Designing a minibinder against an NATD1-like protein

The NATD1-like protein from Thoracicalcarea presents a chemically mixed site. A glycine-containing loop exposes polar backbone, while nearby helices set aromatic and aliphatic side chains among lysines and arginines. A binder must cover the nonpolar patches and also replace the water it strips from the polar groups. Every structure described here is computed, and every gain, loss or lack of change is an estimate rather than a measurement.

The target sequence: MLTRAAARAGRGQIQQSLMSSAASDLSERQQLTVKHDLDSCELLIEMPGSDAKAYLQYDHGPDGVVDLQHTVVPESFRGKGVAKILAKAAFDYVVEQDLKMKLSCWYLQKYIKDNPSSEHVARVVE

The starting binder, of 66 residues: DPEFSENDENLAYEAFLDWLEENPDLRERFLAARTREELERIRREFLKYTDGHPAIIDFMRRILNQ

The binder has four helices, and the first makes most of the contacts. Each variant is built on and compared with the reference, the best design so far, which is initially the starting binder. Edits always concern binder residues.

Changing Asn7 to Ala and Ala55 to Lys gives a variant that ranks lower. Asn7, in the first helix, hydrogen bonds to the backbone of target Thr71 and Val73 and rests against Val72. Alanine has no amide to offer this strand and keeps no steady contact. In the fourth helix, Lys55 touches target Trp106 as alanine did, but binder Asp8 loses its hydrogen bond to that tryptophan. The missing amide is a plausible cause, although the two edits cannot be separated.

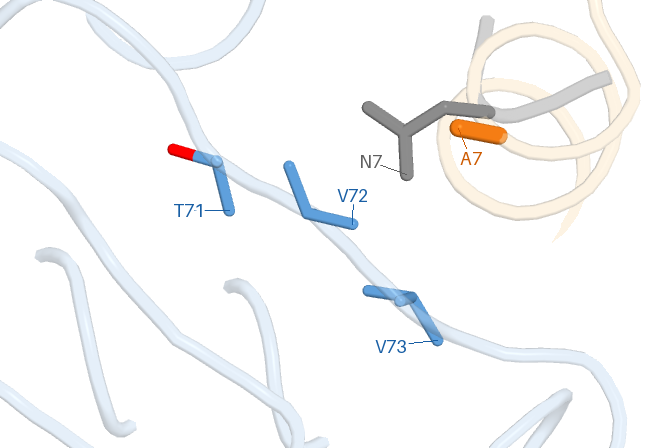
Asn7 to Ala beside target Thr71, Val72 and Val73, with the old side chain gray, the new one orange and target residues blue. These views use one predicted model apiece and draw its polar contacts as dashes; the text follows the consensus of the predictions, so the two can differ.

With Asn10 to Asp and Ala33 to Val, predicted affinity falls. Asn10, in the first helix, lies against target Val73 and hydrogen bonds to its backbone. Aspartate, which cannot donate a hydrogen bond and is costly to remove from water, only grazes that region. Loop residue 33 trades a backbone hydrogen bond to target Gln15 for packing against Met19. Either edit could be responsible.

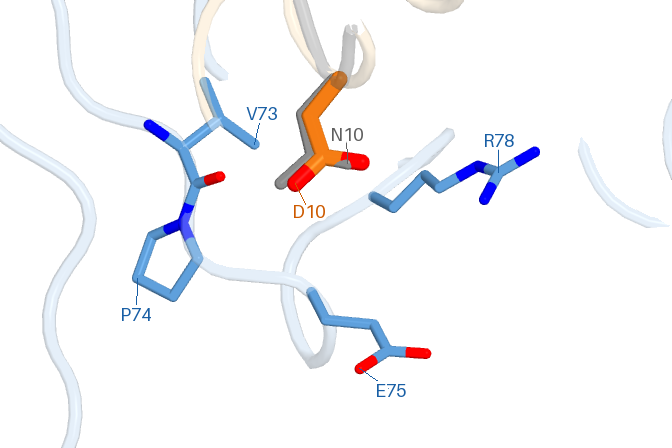
Asn10 to Asp near target Val73, Pro74, Glu75 and Arg78.

Ala55 to Pro leaves the ranking about the same. Proline lies against target Trp106 just as alanine does, suggesting that either compact, nonpolar residue can cover this part of the ring.

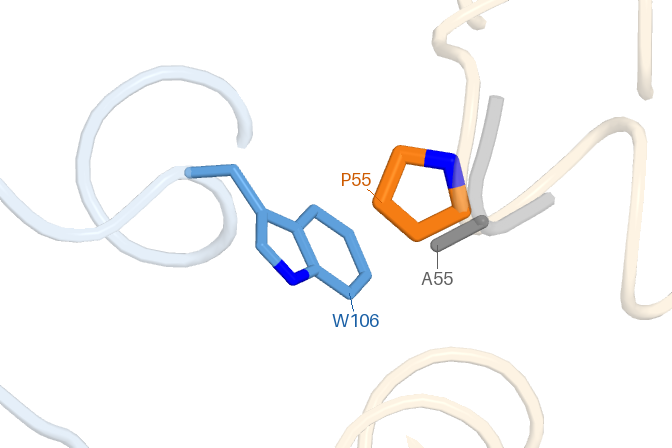
Ala55 to Pro beside target Trp106.

Glu14 to Gln is expected to hurt. From the first helix, Glu14 forms a salt bridge with target Arg29 and hydrogen bonds to the loop backbone from Gly79 through Val82. Glutamine is nearly the same shape but neutral, and it holds only Gly81. Binder Leu17, Asp18 and Glu21 also lose touch with Arg29. A run of backbone NH groups is a classic anion-binding site, so the loss of charge is the likely explanation.

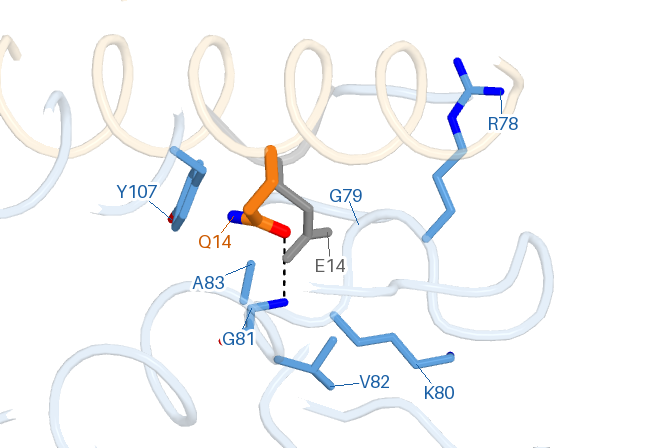
Glu14 to Gln at the target segment from Arg78 to Ala83.

The variant with Glu14 to Leu and Ala15 to Leu ranks far lower. Leu14 settles against target Val73 and Arg78, with neither the salt bridge nor the loop hydrogen bonds. Leu15 meets target Tyr107 and Lys110, as alanine did. Nonpolar contact seems a poor substitute for the carboxylate, though added bulk at position 15 may contribute.

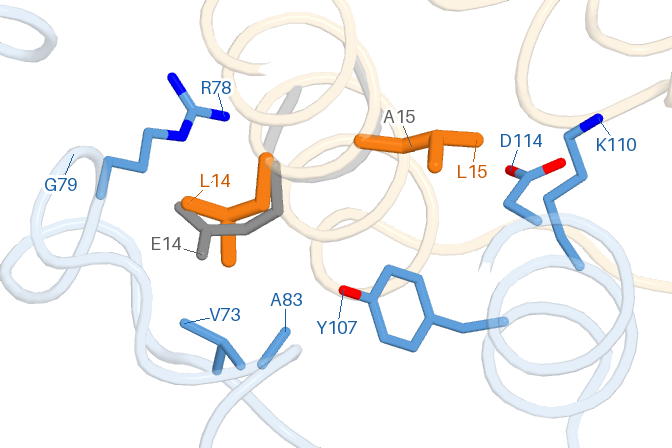
Glu14 to Leu and Ala15 to Leu among target Val73, Arg78, Tyr107 and Lys110.

Predicted affinity falls sharply with Glu14 to Asn and Asp18 to Tyr. Asn14 hydrogen bonds to the backbone of target Arg78 and touches Ala83, but misses the rest of the loop. One turn along the helix, Asp18 gives up a salt bridge to target Arg29 and a hydrogen bond to Tyr107, and its replacement reaches Lys84 and Asn115 instead. Removing both acids from this basic region probably costs more than the new contacts return.

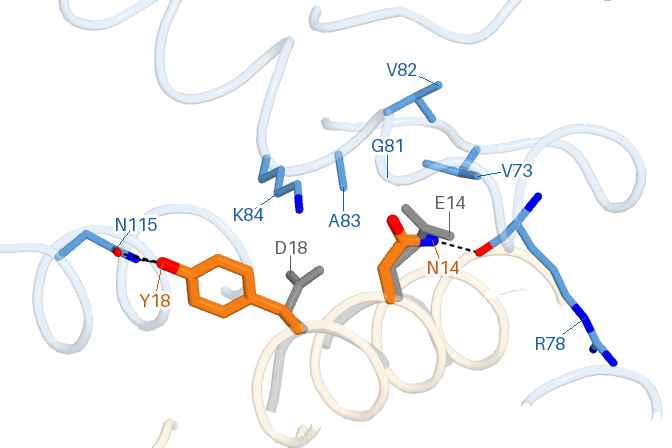
Glu14 to Asn and Asp18 to Tyr near target Arg78, Ala83, Lys84 and Asn115.

Ala12 to Lys with Arg62 to Tyr makes no appreciable difference to the ranking. In the first helix, lysine reaches target Trp106, which alanine only brushes. Position 62, in the fourth helix, has no lasting target contact with either residue. The extra contact with the tryptophan brings no evident benefit.

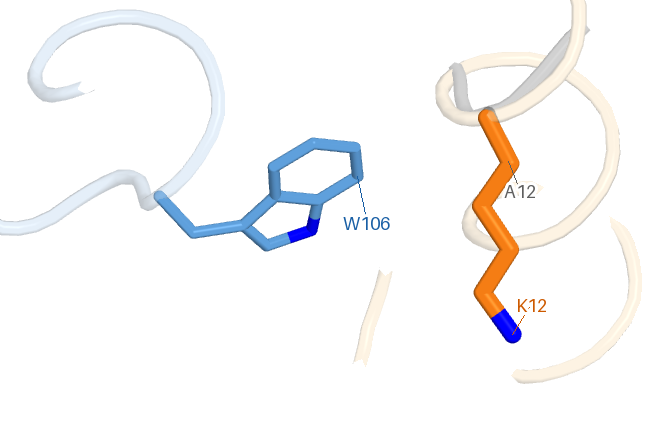
Ala12 to Lys beside target Trp106.

A variant carrying Arg27 to Lys and Arg62 to His ranks level with the reference. In the second helix, lysine preserves both the charge of arginine and its packing against target Leu26, while His62 stays clear of the target.

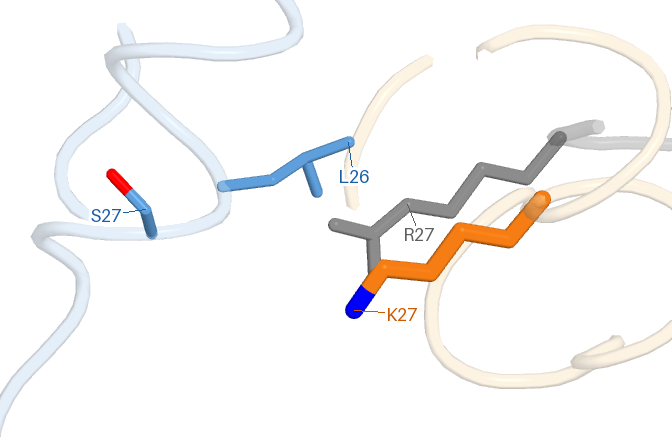
Arg27 to Lys near target Leu26 and Ser27.

For Leu39 to Phe, predicted affinity holds steady. This third-helix residue moves its contact from target Gln15 to Met19, a turn along the same helix. One packing contact appears to replace another of similar worth.

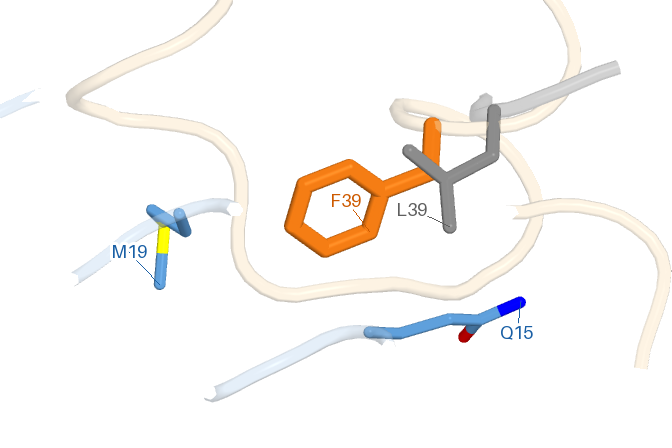
Leu39 to Phe with target Gln15 and Met19.

Thr50 to Asn together with Asp51 to Gly ranks higher. At the end of the third helix, Thr50 simply leans on target Lys110, whereas asparagine keeps that contact and adds a hydrogen bond. Glycine in the following loop surrenders a salt bridge to target Lys113, and binder Tyr49 leaves target Asp114. The new hydrogen bond may outweigh these losses, or glycine may ease the turn out of the helix. Both edits are carried forward in the new reference.

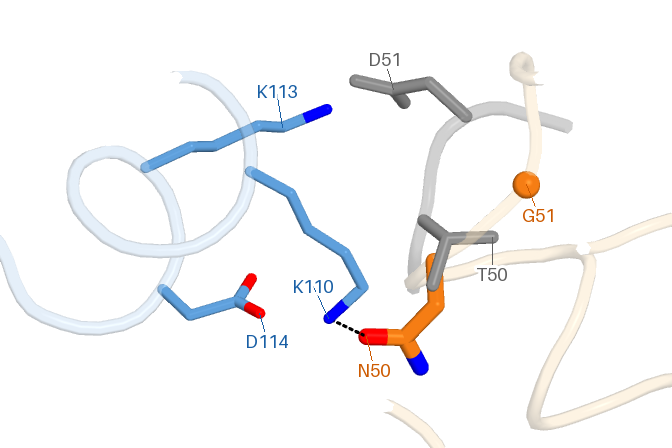
Thr50 to Asn and Asp51 to Gly near target Lys110, Lys113 and Asp114.

Leu31 to Met is expected to be neutral. In the second helix, methionine retains the contact with target Ala23 and extends to Ala22. These small side chains apparently offer a flexible methionine little more than they offer leucine.

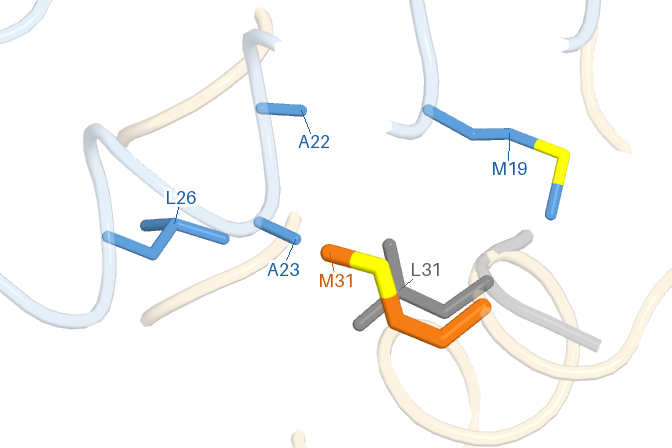
Leu31 to Met beside target Met19, Ala22, Ala23 and Leu26.

The ranking is essentially unchanged by Asn10 to Leu. In the current reference, Asn10 hydrogen bonds to target Arg78 as well as the Val73 backbone. Leucine loses these bonds but spreads across Val73, Pro74, Glu75 and Arg78. Packing seems able to replace hydrogen bonding here, whereas the earlier aspartate did neither well.

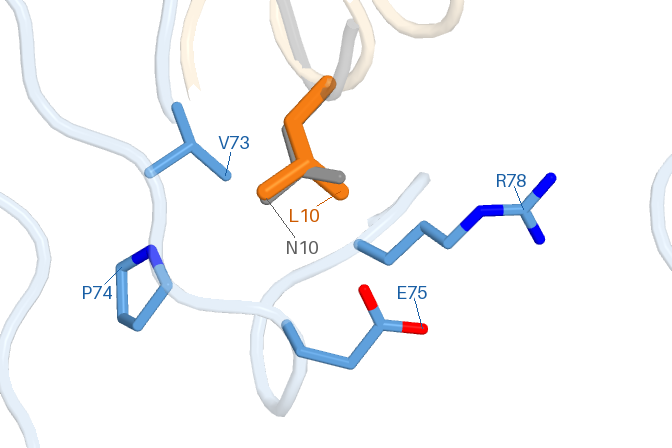
Asn10 to Leu against target Val73, Pro74, Glu75 and Arg78.

Combining Ala12 to Ile with Leu17 to His lowers the ranking. Ile12 gains contact with target Trp106. Leu17, in the first helix, lies among target Ala22, Asp25, Leu26, Arg29 and Gly79, but histidine touches only the loop from Gly79 to Gly81. The binder shifts on the target, and its Asp18 loses the salt bridge to Arg29. Since position 12 accepted lysine in another pair, the loss of nonpolar packing at 17 is the likelier cause, though it is not isolated.

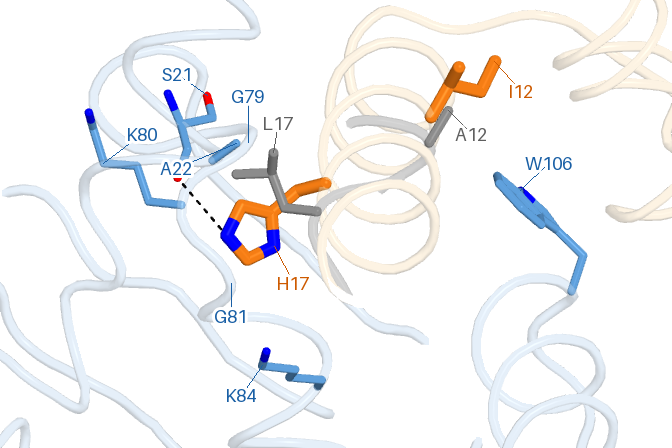
Leu17 to His and Ala12 to Ile with target Ala22, Gly79, Lys80, Gly81 and Trp106.

Glu9 to Tyr neither raises nor lowers predicted affinity appreciably. Glutamate at this first-helix position scarcely reaches target Arg78, while tyrosine packs against it. Aromatic rings often pair well with arginine, but this contact yields no clear gain.

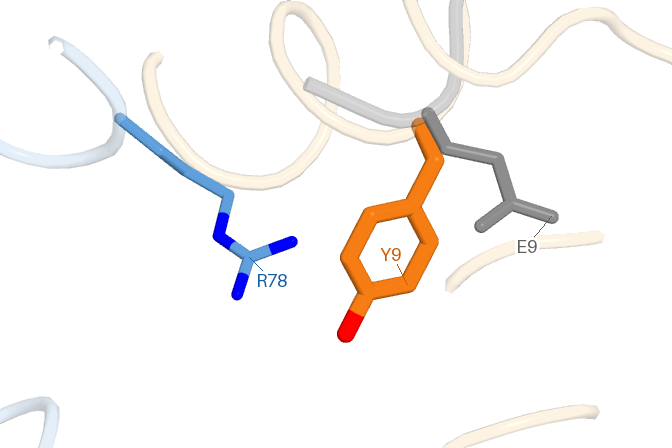
Glu9 to Tyr beside target Arg78.

With Glu14 to Asp, the variant ranks about the same. In the reference, the glutamate's hydrogen bonds now extend from target Gly79 through Ala83. The shorter aspartate keeps only the bond to Gly79 and loses the Arg29 salt bridge, so the contacts alone would suggest a decline. Yet every variant with a neutral residue here ranks lower, which suggests that negative charge near the loop matters more than the exact bonding pattern.

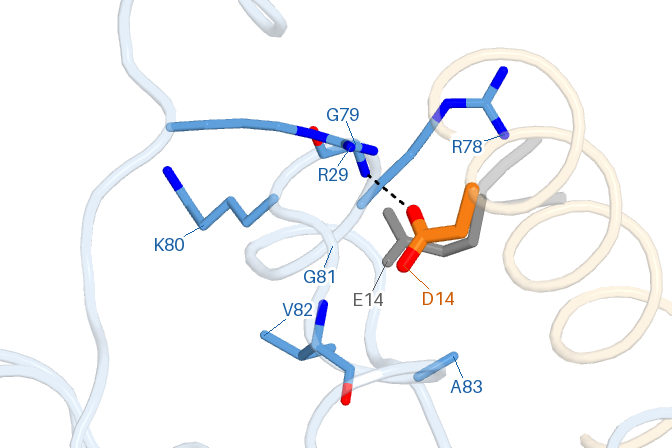
Glu14 to Asp with target Arg29 and the segment from Arg78 to Ala83.

Asp8 to Ser and Leu11 to Val, both in the first helix, have little net effect on predicted affinity. Serine loses the hydrogen bond to target Trp106. Valine still meets Trp106 and Tyr107, and exchanges target Thr71 for Val73. The aromatic patch stays covered, which may be why the pair is tolerated.

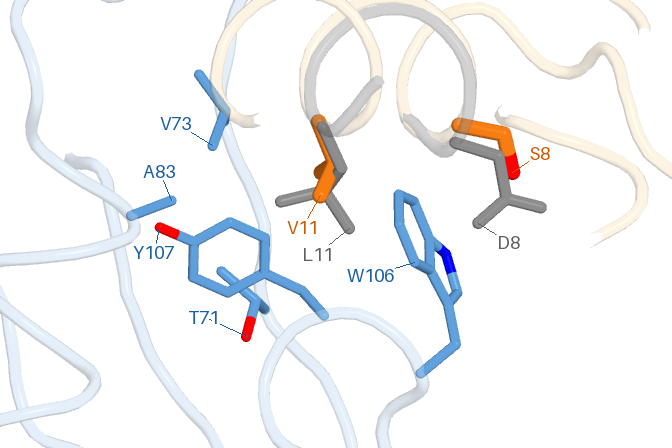
Leu11 to Val and Asp8 to Ser near target Thr71, Val73, Trp106 and Tyr107.

Glu22 to Asn ranks alongside the reference. At this end of the first helix, glutamate has no stable partner on the target and asparagine only skims target Asn115. Unlike the acid at position 14, this one appears dispensable.

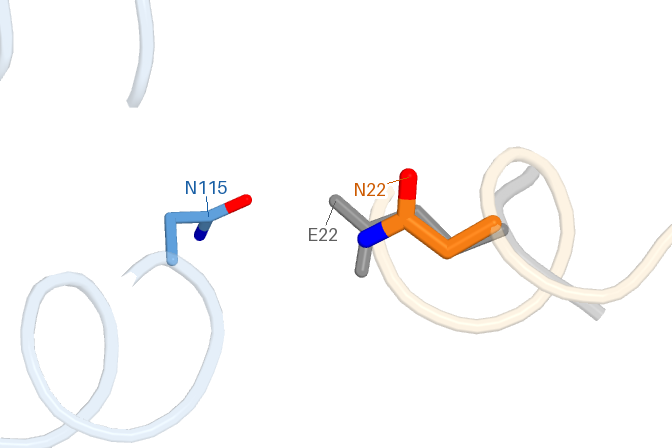
Glu22 to Asn near target Asn115.

His53 to Tyr is expected to help. In the loop before the fourth helix, histidine touches only target Trp106, while tyrosine reaches both Trp106 and Lys110. The larger ring probably covers the indole and the lysine's hydrocarbon stem together. The edit joins the reference.

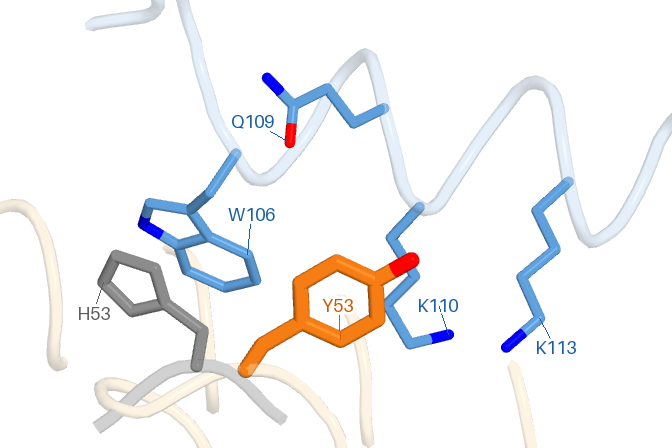
His53 to Tyr among target Trp106, Gln109, Lys110 and Lys113.

Predicted affinity rises with Tyr13 to Glu and Ile63 to Leu. Tyr13, in the first helix, packs against target Leu18, Asp25, Arg78 and Gly79 and hydrogen bonds to Asp25 and the backbone of Ser21 and Ala22. Glutamate instead forms a salt bridge with Arg78 and touches target Ile14. In the fourth helix, residue 63 moves from target Leu18 to Gly10 and Arg11. The binding pose shifts: binder Phe16 gains target Ile14, binder Leu17 and Leu20 gain target Leu18, and binder Glu9 and Asn10 lose their polar links to Arg78. The benefit may come from the new charge pair, the repacking or both, and both edits are kept.

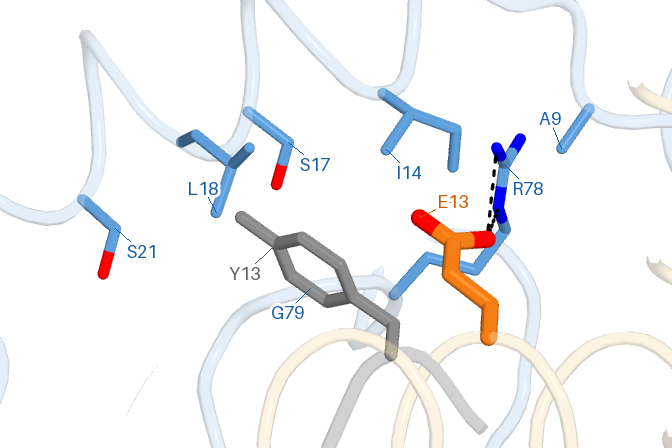
Tyr13 to Glu with target Ile14, Leu18, Ser21, Arg78 and Gly79.

This variant is the best overall, combining Tyr13 to Glu, Thr50 to Asn, Asp51 to Gly, His53 to Tyr and Ile63 to Leu. It ranks far higher than the starting binder, and its interface is predicted with confidence.

The final sequence: DPEFSENDENLAEEAFLDWLEENPDLRERFLAARTREELERIRREFLKYNGGYPAIIDFMRRLLNQ

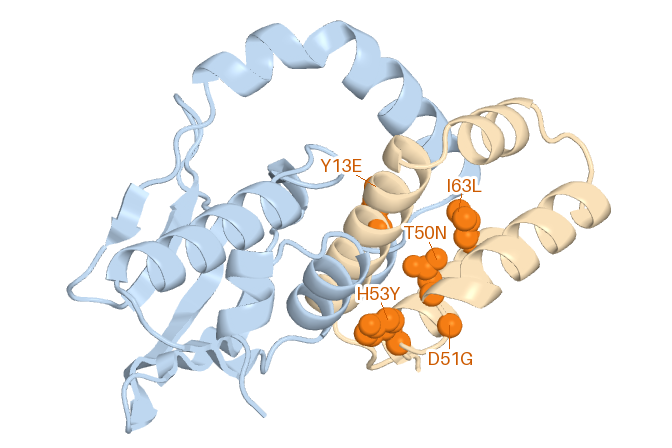
The final complex, with the target pale blue, the binder pale orange and side chains that differ from the start shown as orange spheres.

Against this target, the predictions favor above all a carboxylate at binder position 14, facing the backbone from target Gly79 to Ala83. Glutamate bonds most extensively, aspartate is tolerated, and neutral replacements are best avoided. In the final model, further acids meet nearby basic residues, with binder Glu13 at target Arg78 and binder Asp18 and Glu21 at target Lys84. Binder Asn7 supplies an amide to the strand backbone, while position 10 accepts asparagine or leucine.

Around target Trp106, Tyr107 and Lys110, the predictions favor an aliphatic residue at binder position 11, compact residues at 15 and 55, and tyrosine at 53, together with the Asn50 and Gly51 pair. Target Ile14 and Leu18 are covered by nonpolar side chains, including binder Phe16, Leu17, Leu20 and Phe30. Alanine at 7, aspartate at 10, histidine at 17 and tyrosine at 18 warrant caution, although each appears only alongside another edit. Merely adding contact at binder positions 9, 12 or 31 brings no predicted gain.